Engineer: A glutamate near the N-terminus stands out in this largely basic site. The target is the cytotoxic translational repressor of a toxin-antitoxin stability system, and the binder is an antibody Fv.

Target: MNEVVYTRKAAKQLRRIQPVDSKAIRNECNKLTGMPNCSNVKALTNHEYQYRLRVGNFRVFFNFDGAICIVTIEEVKKRDERTY

Starting design: VH: QVQLQQSGDDLVKPGASVKLSCKASGYYFTNAPMDWIKQRPGQGLEWIGRIYPGNGKKYYNEIFKGKATLTVDISSSTAYIQLSSLSSEDSAVYFCARKGKGQPFFFYWGQGTSVTVSS VL: DIQMTQSPASLSASVGETVTITCRTSGDPLFQLAWYQQKQGKSPQLLVYNADFEADGVPSRFSGSGSVTQYTLKISSLQPEDFGNYYCQHNSLRGNTFGGGTKVEIK

Predicted complex (target, then binder):
């Protein structure tokens, strides 16, 4: 069982998001206590963060340290919209 | 179902020590830490410390260092708190508590053990 | 460690009233804030976790809110069984801090 924690950066980003969306994102983040066995998670290559969780139009970037059982939510970003 | 069953209330003399128990059931004891909380009569909740049964790691509120000692017995799924050099300030209800699955907050509480230090 | 200051220390209200309890924190708990109810002679019970998530089985009249360093527990349409003490709590990897509590009495 992993503990899910937020960086100050991630918390600030979540507070800029509409409250209903921010809560939905945090609800999906709570499921990351099940790492490494989680749905909607993608391992990243050549990236500063290890993993990405997709929640609707948002992407949650996080690191997982299995040795100490901690999931750290590092950033929350909205997907870029395509123009065509 | 997770249950935390605490030992019976104690009446103790000043200067003595007491060891309180919290027997856990309904989960693998080494999969979650156990916390202890103090409540003096008519007062609020005060966190004492946390013990991780899987590796024996302990964290204490600074004001309880030297007063409280947290231990576990894995074979009996039991957590203990020993309180030393008892004084009237130690008269309180002591709770054990465990975090909920996927939650950093105390979903499961023991019923509490009342310790009365009488002169 | 983050210090927690609850207000008011006590309040009296009639059944059916809406009450609010405030918890101010010395630093940003980063959503790791909970609310507990404790009835006389009983163990605390979790009402709200992660600032605004209601625990399973908690009546919908209880709601948490807040941001950064100010957090609120709202009890809408107060019921007789809501009499008791309420505590906010911050959790960290190395410890916990409780607010001083708020006693809610039925008028």
């Amino acid at each position: 069982m992993n503990e899910v924690v937020y960086t100050r950066k991630a918390a600030k980003q979540l507070r800029r998001i509409q409250p209903v969306d921010s809560k939905a994102i945090r609800n999906e983040c709570n499921k990351l206590t099940g790492m490494p066995n989680c749905s909607n998670v993608k391992a990243l290559t050549n990236h500063e963060y290890q993993y990405r969780l997709r929640v609707g139009n948002f992407r949650v970037f996080f690191n997982f340290d299995g040795a100490i059982c901690i999931v750290t939510i590092e950033e929350v970003k909205k997907r870029d919209e395509r123009t065509y | 179902q997770v249950q935390l069953q605490q030992s019976g209330d104690d009446l103790v003399k000043p200067g003595a020590s007491v060891k309180l128990s919290c027997k856990a059931s309904g989960y693998y004891f080494t999969n979650a830490p156990m916390d202890w909380i103090k409540q003096r009569p008519g007062q609020g909740l005060e966190w004492i410390g946390r013990i991780y049964p899987g590796n024996g790691k302990k964290y204490y509120n600074e004001i309880f260092k030297g007063k409280a000692t947290l231990t576990v017995d894995i074979s009996s799924s039991t957590a203990y708190i020993q309180l030393s050099s008892l004084s009237s300030e130690d008269s309180a209800v002591y709770f054990c508590a465990r975090k909920g699955k996927g939650q950093p907050f105390f979903f499961y509480w023991g019923q509490g053990t009342s310790v009365t230090v009488s002169s | 460690d983050i210090q927690m200051t609850q207000s008011p220390a006590s309040l009296s209200a009639s059944v059916g009233e809406t009450v609010t309890i405030t918890c101010r924190t010395s630093g940003d708990p980063l959503f790791q804030l909970a609310w507990y109810q404790q009835k006389q002679g009983k163990s605390p019970q979790l009402l709200v976790y992660n600032a605004d998530f209601e625990a399973d089985g908690v009546p919908s009249r209880f709601s948490g809110s807040g941001s950064v360093t100010q957090y609120t527990l709202k009890i809408s349409s107060l019921q007789p069984e809501d009499f008791g003490n309420y505590y906010c709590q911050h959790n960290s990897l190395r410890g916990n801090t409780f607010g001083g509590g708020t006693k809610v009495e039925i008028k």

Where does the antibody sit?

Analyst: It spans that glutamate, Glu3, and a helical face bearing Arg15, Lys23 and Arg26. Numbering is sequential along each chain; HC and LC mark the antibody's heavy and light chains, and unlabelled contact partners are the target's. All structures and binding changes here come from computation, not laboratory measurement.

Engineer: What about HC Pro104 to Asn and LC Leu93 to Pro, in the CDR3 loops?

Analyst: The pair is predicted to improve binding and becomes the running best. HC Pro104 only grazes Glu3; asparagine packs against it and hydrogen-bonds to the Val4 backbone, which proline cannot do. LC Pro93 adds Val5 to leucine's contacts with Glu3 and Ile70. HC Arg50 also gains a salt bridge to Glu3.

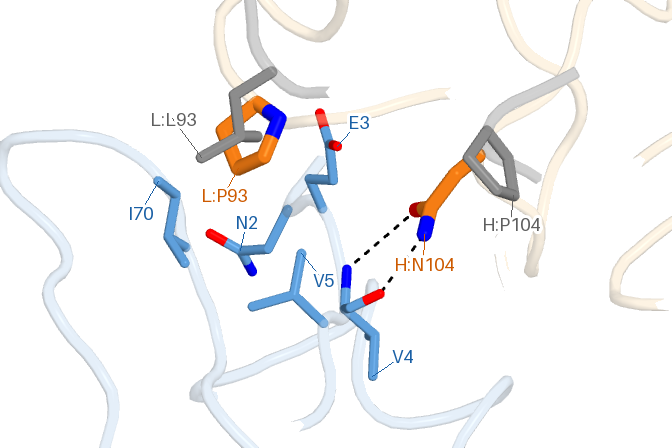
LC Leu93 to Pro and HC Pro104 to Asn near Glu3, Val4, Val5 and Ile70, with old side chains gray, new ones orange and target residues blue. Throughout, dashed lines are the polar contacts of just the one model drawn; some don't hold up in repeat predictions, and the text doesn't count them.

Engineer: And HC Gly102 to Ala, with LC Asn50 to Phe, Asp52 to Glu and Phe53 to Ser in CDR-L2?

Analyst: That is predicted to be severely damaging. LC Phe50 loses asparagine's hydrogen bond to Asn30, and LC Ser53 trades packing on Lys23, Arg26 and Asn27 for a hydrogen bond to Asn27. LC Glu52 keeps the Arg26 salt bridge, and HC Ala102's backbone bonds to Asn30, apparently without compensating.

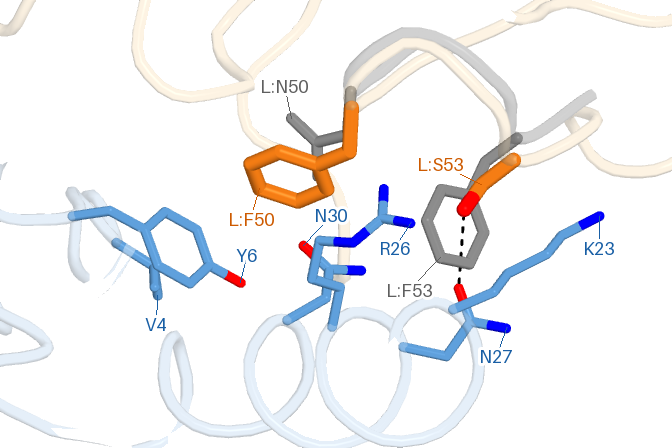
LC Phe53 to Ser and Asn50 to Phe near Lys23, Arg26, Asn27 and Asn30.

Engineer: LC Tyr49 to Arg, in the framework?

Analyst: It is predicted to be tolerated, with no gain, so the running best stands. Both side chains merely brush the target around Asn30.

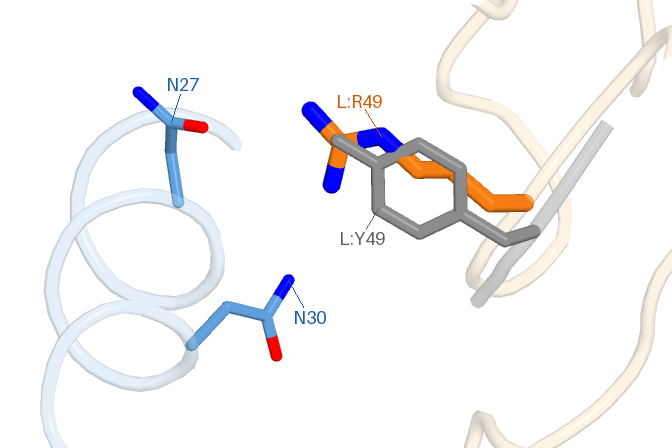
LC Tyr49 to Arg beside Asn27 and Asn30.

Engineer: How about HC Arg50 to Ser, with LC Asp28 to Glu, Leu30 to Ser and Asp52 to Asn?

Analyst: This variant comes out far behind in the prediction. Salt bridges vanish from HC position 50 to Glu3, LC 28 to Arg15 and LC 52 to Arg26, though the last becomes a hydrogen bond. LC Ser30 touches Tyr6 but loses Thr7 and Arg8. Poorer charge pairing and packing may both contribute.

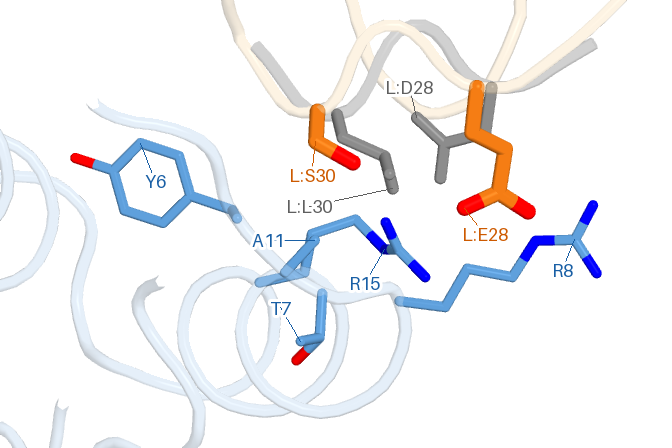
LC Leu30 to Ser and Asp28 to Glu near Tyr6, Arg8 and Arg15.

Engineer: HC Gly102 to Asn alone, in CDR-H3?

Analyst: The swap is predicted to be advantageous and joins the running best. Glycine hardly reaches Asn30 and Thr33, whereas asparagine packs on Asn30 and Lys31, plausibly filling a polar gap. HC Ala32 also settles against Met1.

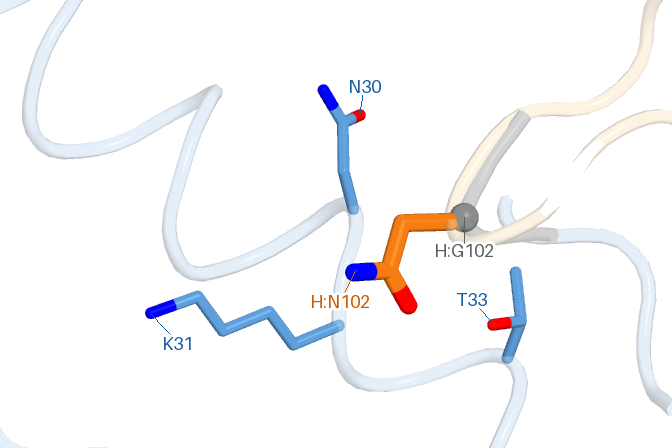
HC Gly102 to Asn beside Asn30, Lys31 and Thr33.

Engineer: What happens with HC Pro33 to Thr, Arg98 to Tyr and Gly100 to Thr, plus LC Asn50 to Asp?

Analyst: They are predicted to impair binding sharply. The HC positions lose their faint touch on Met1, and HC Asn31 and Ala32 let go of it too, perhaps because the loops shift. HC Arg50's salt bridge goes, and LC Asp50 lacks the hydrogen bond to Asn30.

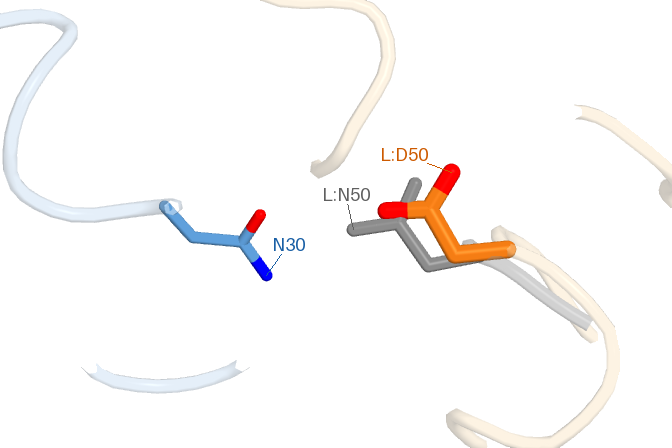
LC Asn50 to Asp beside Asn30.

Engineer: HC Lys57 to Arg, in CDR-H2, with LC Phe53 to Ile?

Analyst: The prediction comes out level, so neither is kept. HC position 57 still skims Ala67 and Ile68. LC Ile53 holds Lys23 but loses Arg26 and Asn27, possibly offset by a new salt bridge from LC Glu54 to Lys23.

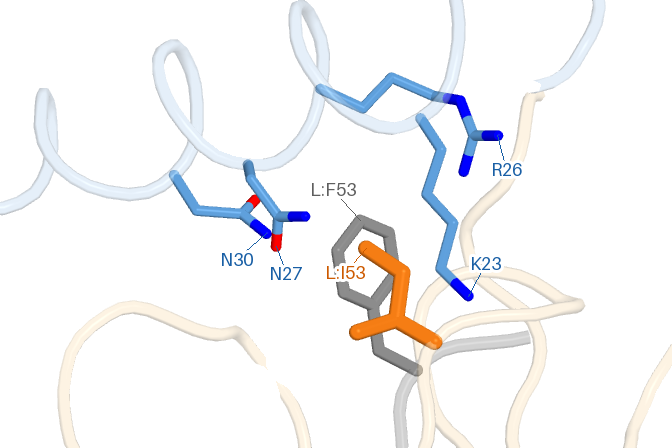
LC Phe53 to Ile near Lys23, Arg26 and Asn27.

Engineer: HC Ala32 to Tyr, in CDR-H1, with LC Pro93 to Arg?

Analyst: Together they come out behind in the prediction. HC Tyr32 packs on Met1 as alanine does. LC Arg93 keeps Ile70 and bonds to Glu3 through its backbone, but gives up Val5, while LC Asn91 loses its hydrogen bond to Glu3.

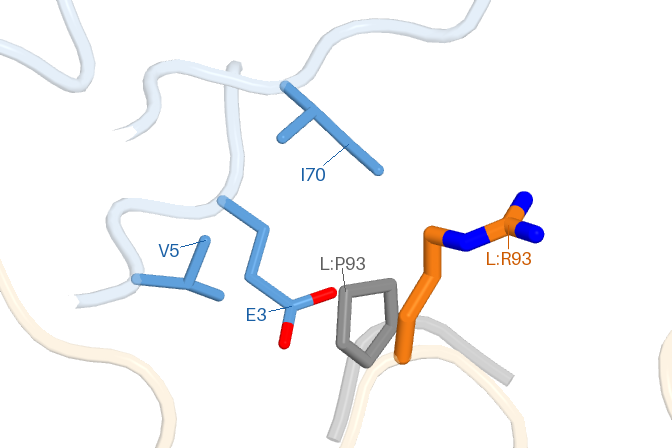
LC Pro93 to Arg near Glu3, Val5 and Ile70.

Engineer: LC Arg94 to His, in CDR-L3?

Analyst: It is predicted to be neutral and is not kept. Neither side chain makes lasting contact with the target here.

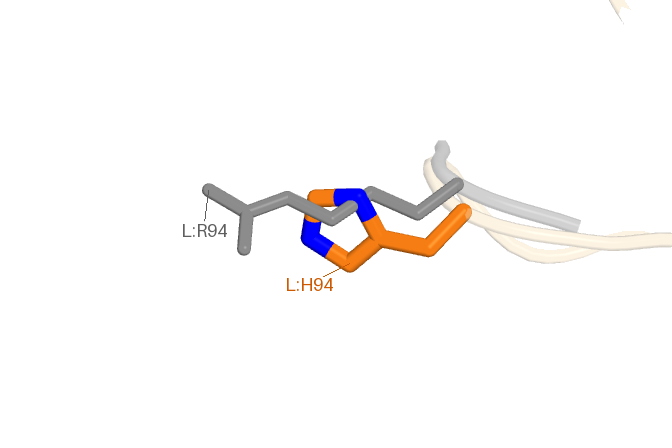
LC Arg94 to His, with no target residue close enough to draw.

Engineer: HC Lys57 to Arg by itself?

Analyst: Predicted binding is unchanged, with the same glancing contact at Ala67 and Ile68. That suggests its earlier partner, LC Phe53 to Ile, is roughly neutral too.

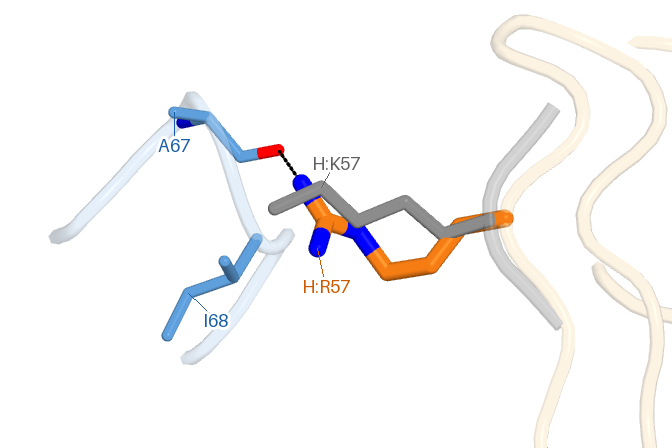
HC Lys57 to Arg beside Ala67 and Ile68.

Engineer: And HC Ala32 to Tyr by itself?

Analyst: It is predicted to be tolerated, but is not adopted. Either residue packs on Met1. This points to LC Pro93 to Arg as the earlier liability, perhaps because a long, charged side chain fits poorly beside Val5 and Ile70.

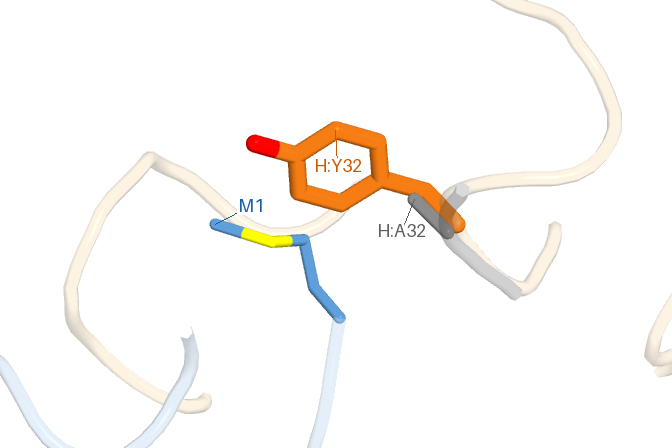
HC Ala32 to Tyr beside Met1.

Engineer: LC Leu30 to Tyr, in CDR-L1?

Analyst: The prediction is a draw, leaving the running best in place. Tyrosine adds Ala11 to leucine's contacts with Tyr6 and Arg8, so extra contact alone does not ensure a gain.

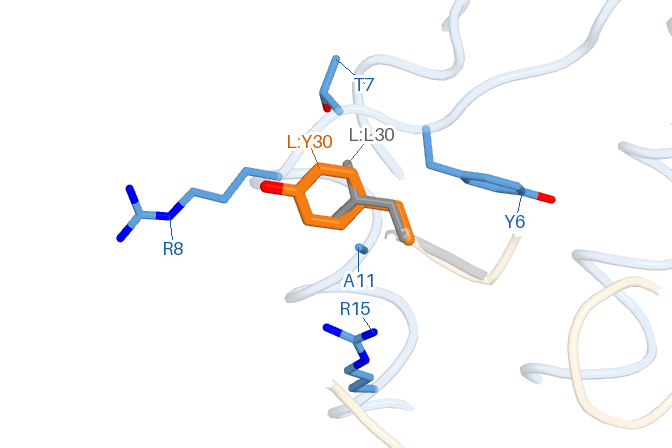
LC Leu30 to Tyr near Tyr6, Arg8 and Ala11.

Engineer: What about HC Asn31 to Tyr, with LC Leu30 to Lys, Ser92 to Tyr and Arg94 to His?

Analyst: This variant comes out ahead in the prediction and becomes the running best. HC Tyr31 keeps the backbone bond to Met1 and adds packing on it. LC Lys30's long side chain lies along Tyr6, Thr7, Arg8 and Ala11, while position 92 still only grazes Glu3. LC His94, neutral alone, now hydrogen-bonds with Glu3 and the Ile68 backbone, and takes over Ile70 from LC Pro93. No single swap can claim the gain.

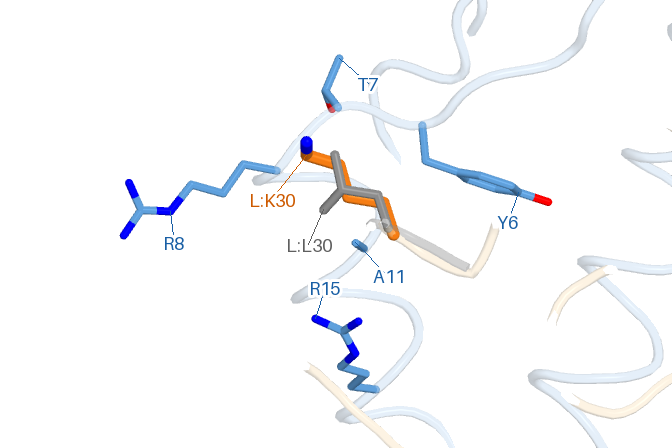
LC Leu30 to Lys along Tyr6, Thr7, Arg8 and Ala11.

Engineer: HC Arg50 to Ser on its own, in CDR-H2?

Analyst: It is predicted to be tolerated, though arginine stays. The salt bridge to Glu3 disappears yet seems dispensable here, perhaps because other residues surround that glutamate.

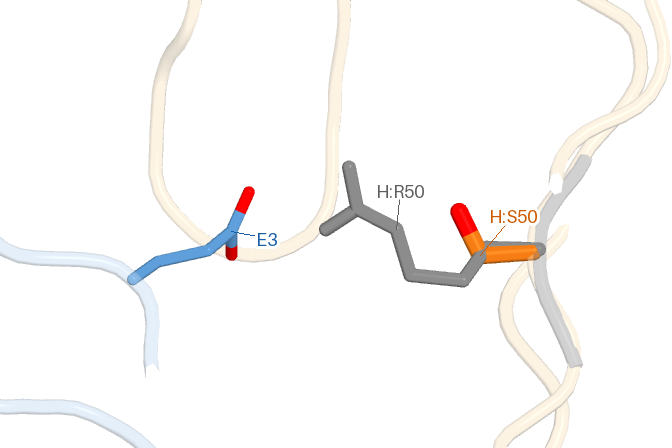
HC Arg50 to Ser near Glu3.

Engineer: HC Tyr52 to Arg, Lys99 to Asn and Asn102 to Thr, with LC Phe53 to Ile?

Analyst: The combination is predicted to be damaging. HC Arg52 keeps Cys69 and gains bonds to Met1 and Glu3, but HC Asn99 loses lysine's packing on Met1 and its bond to the Asn2 backbone. HC Thr102 drops Asn30, and LC Ile53 drops Arg26. The losses presumably outweigh the new salt bridge.

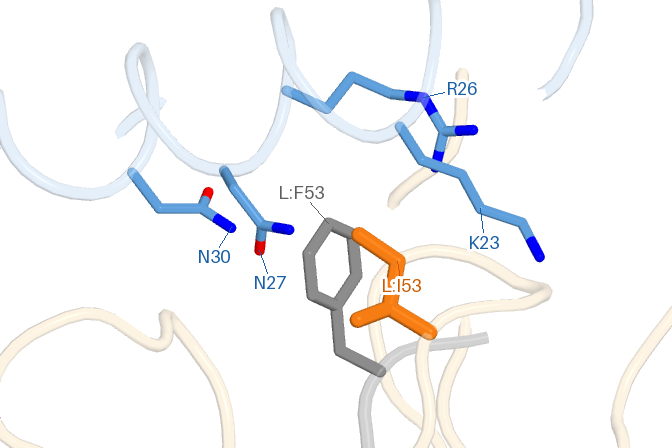
LC Phe53 to Ile near Lys23, Arg26 and Asn27.

Engineer: HC Tyr52 to Met with LC Phe53 to Trp?

Analyst: These are predicted to impair binding greatly. HC Met52 still packs on Cys69, and LC Trp53 keeps Lys23 and Asn27 but loses Arg26. Isoleucine loses that contact harmlessly in an earlier variant, so the contacts do not explain so large a drop.

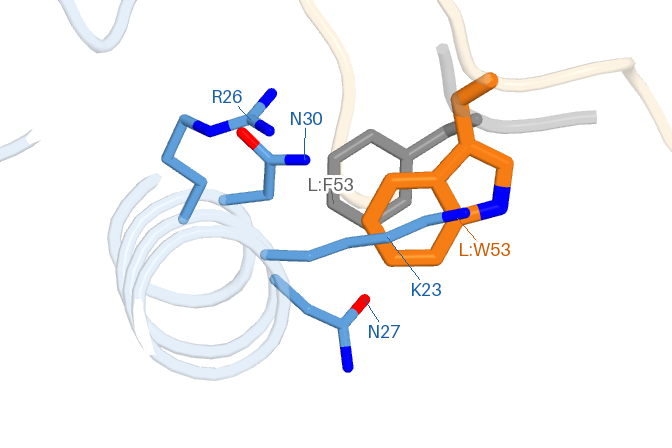
LC Phe53 to Trp near Lys23, Arg26 and Asn27.

Engineer: Which design is best overall?

Analyst: The one carrying HC Tyr31, Asn102 and Asn104 with LC Lys30, Tyr92, Pro93 and His94. It comes out far ahead of the start, with a confidently predicted interface.

Final design: VH: QVQLQQSGDDLVKPGASVKLSCKASGYYFTYAPMDWIKQRPGQGLEWIGRIYPGNGKKYYNEIFKGKATLTVDISSSTAYIQLSSLSSEDSAVYFCARKGKNQNFFFYWGQGTSVTVSS VL: DIQMTQSPASLSASVGETVTITCRTSGDPKFQLAWYQQKQGKSPQLLVYNADFEADGVPSRFSGSGSVTQYTLKISSLQPEDFGNYYCQHNYPHGNTFGGGTKVEIK

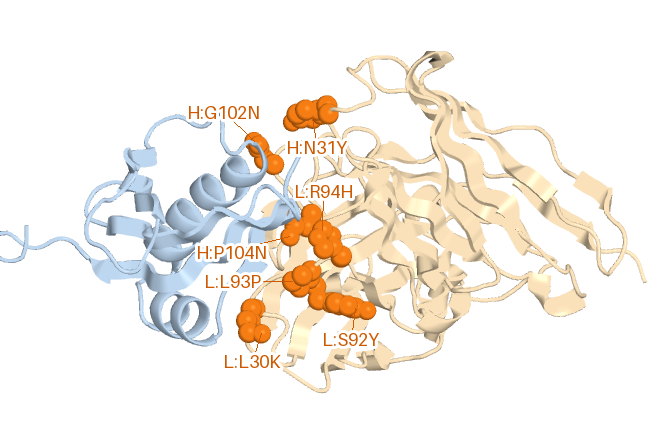
The final complex, target pale blue and binder pale orange, with side chains that differ from the start as orange spheres.

Engineer: So what does this target want?

Analyst: The predictions favor close packing and hydrogen bonds along its N-terminal stretch: HC Tyr31 and Lys99 at Met1, HC Asn104 and LC Asn91 and His94 around Glu3, and compact LC Pro93 on Val5. On the helical face, they favor LC Asp28 and Asp52 opposite Arg15 and Arg26, sizeable side chains at LC 30, 31 and 53 for packing, and neutral amides at LC 50 and HC 102 beside Asn30. The clearest single-swap gain is HC Asn102.

They disfavor arginine at LC 93. Variants that replace HC Tyr52 or LC Asp28, Asn50 or Asp52 also fall behind, though always alongside other swaps, so preserving those residues is a precaution rather than an isolated finding.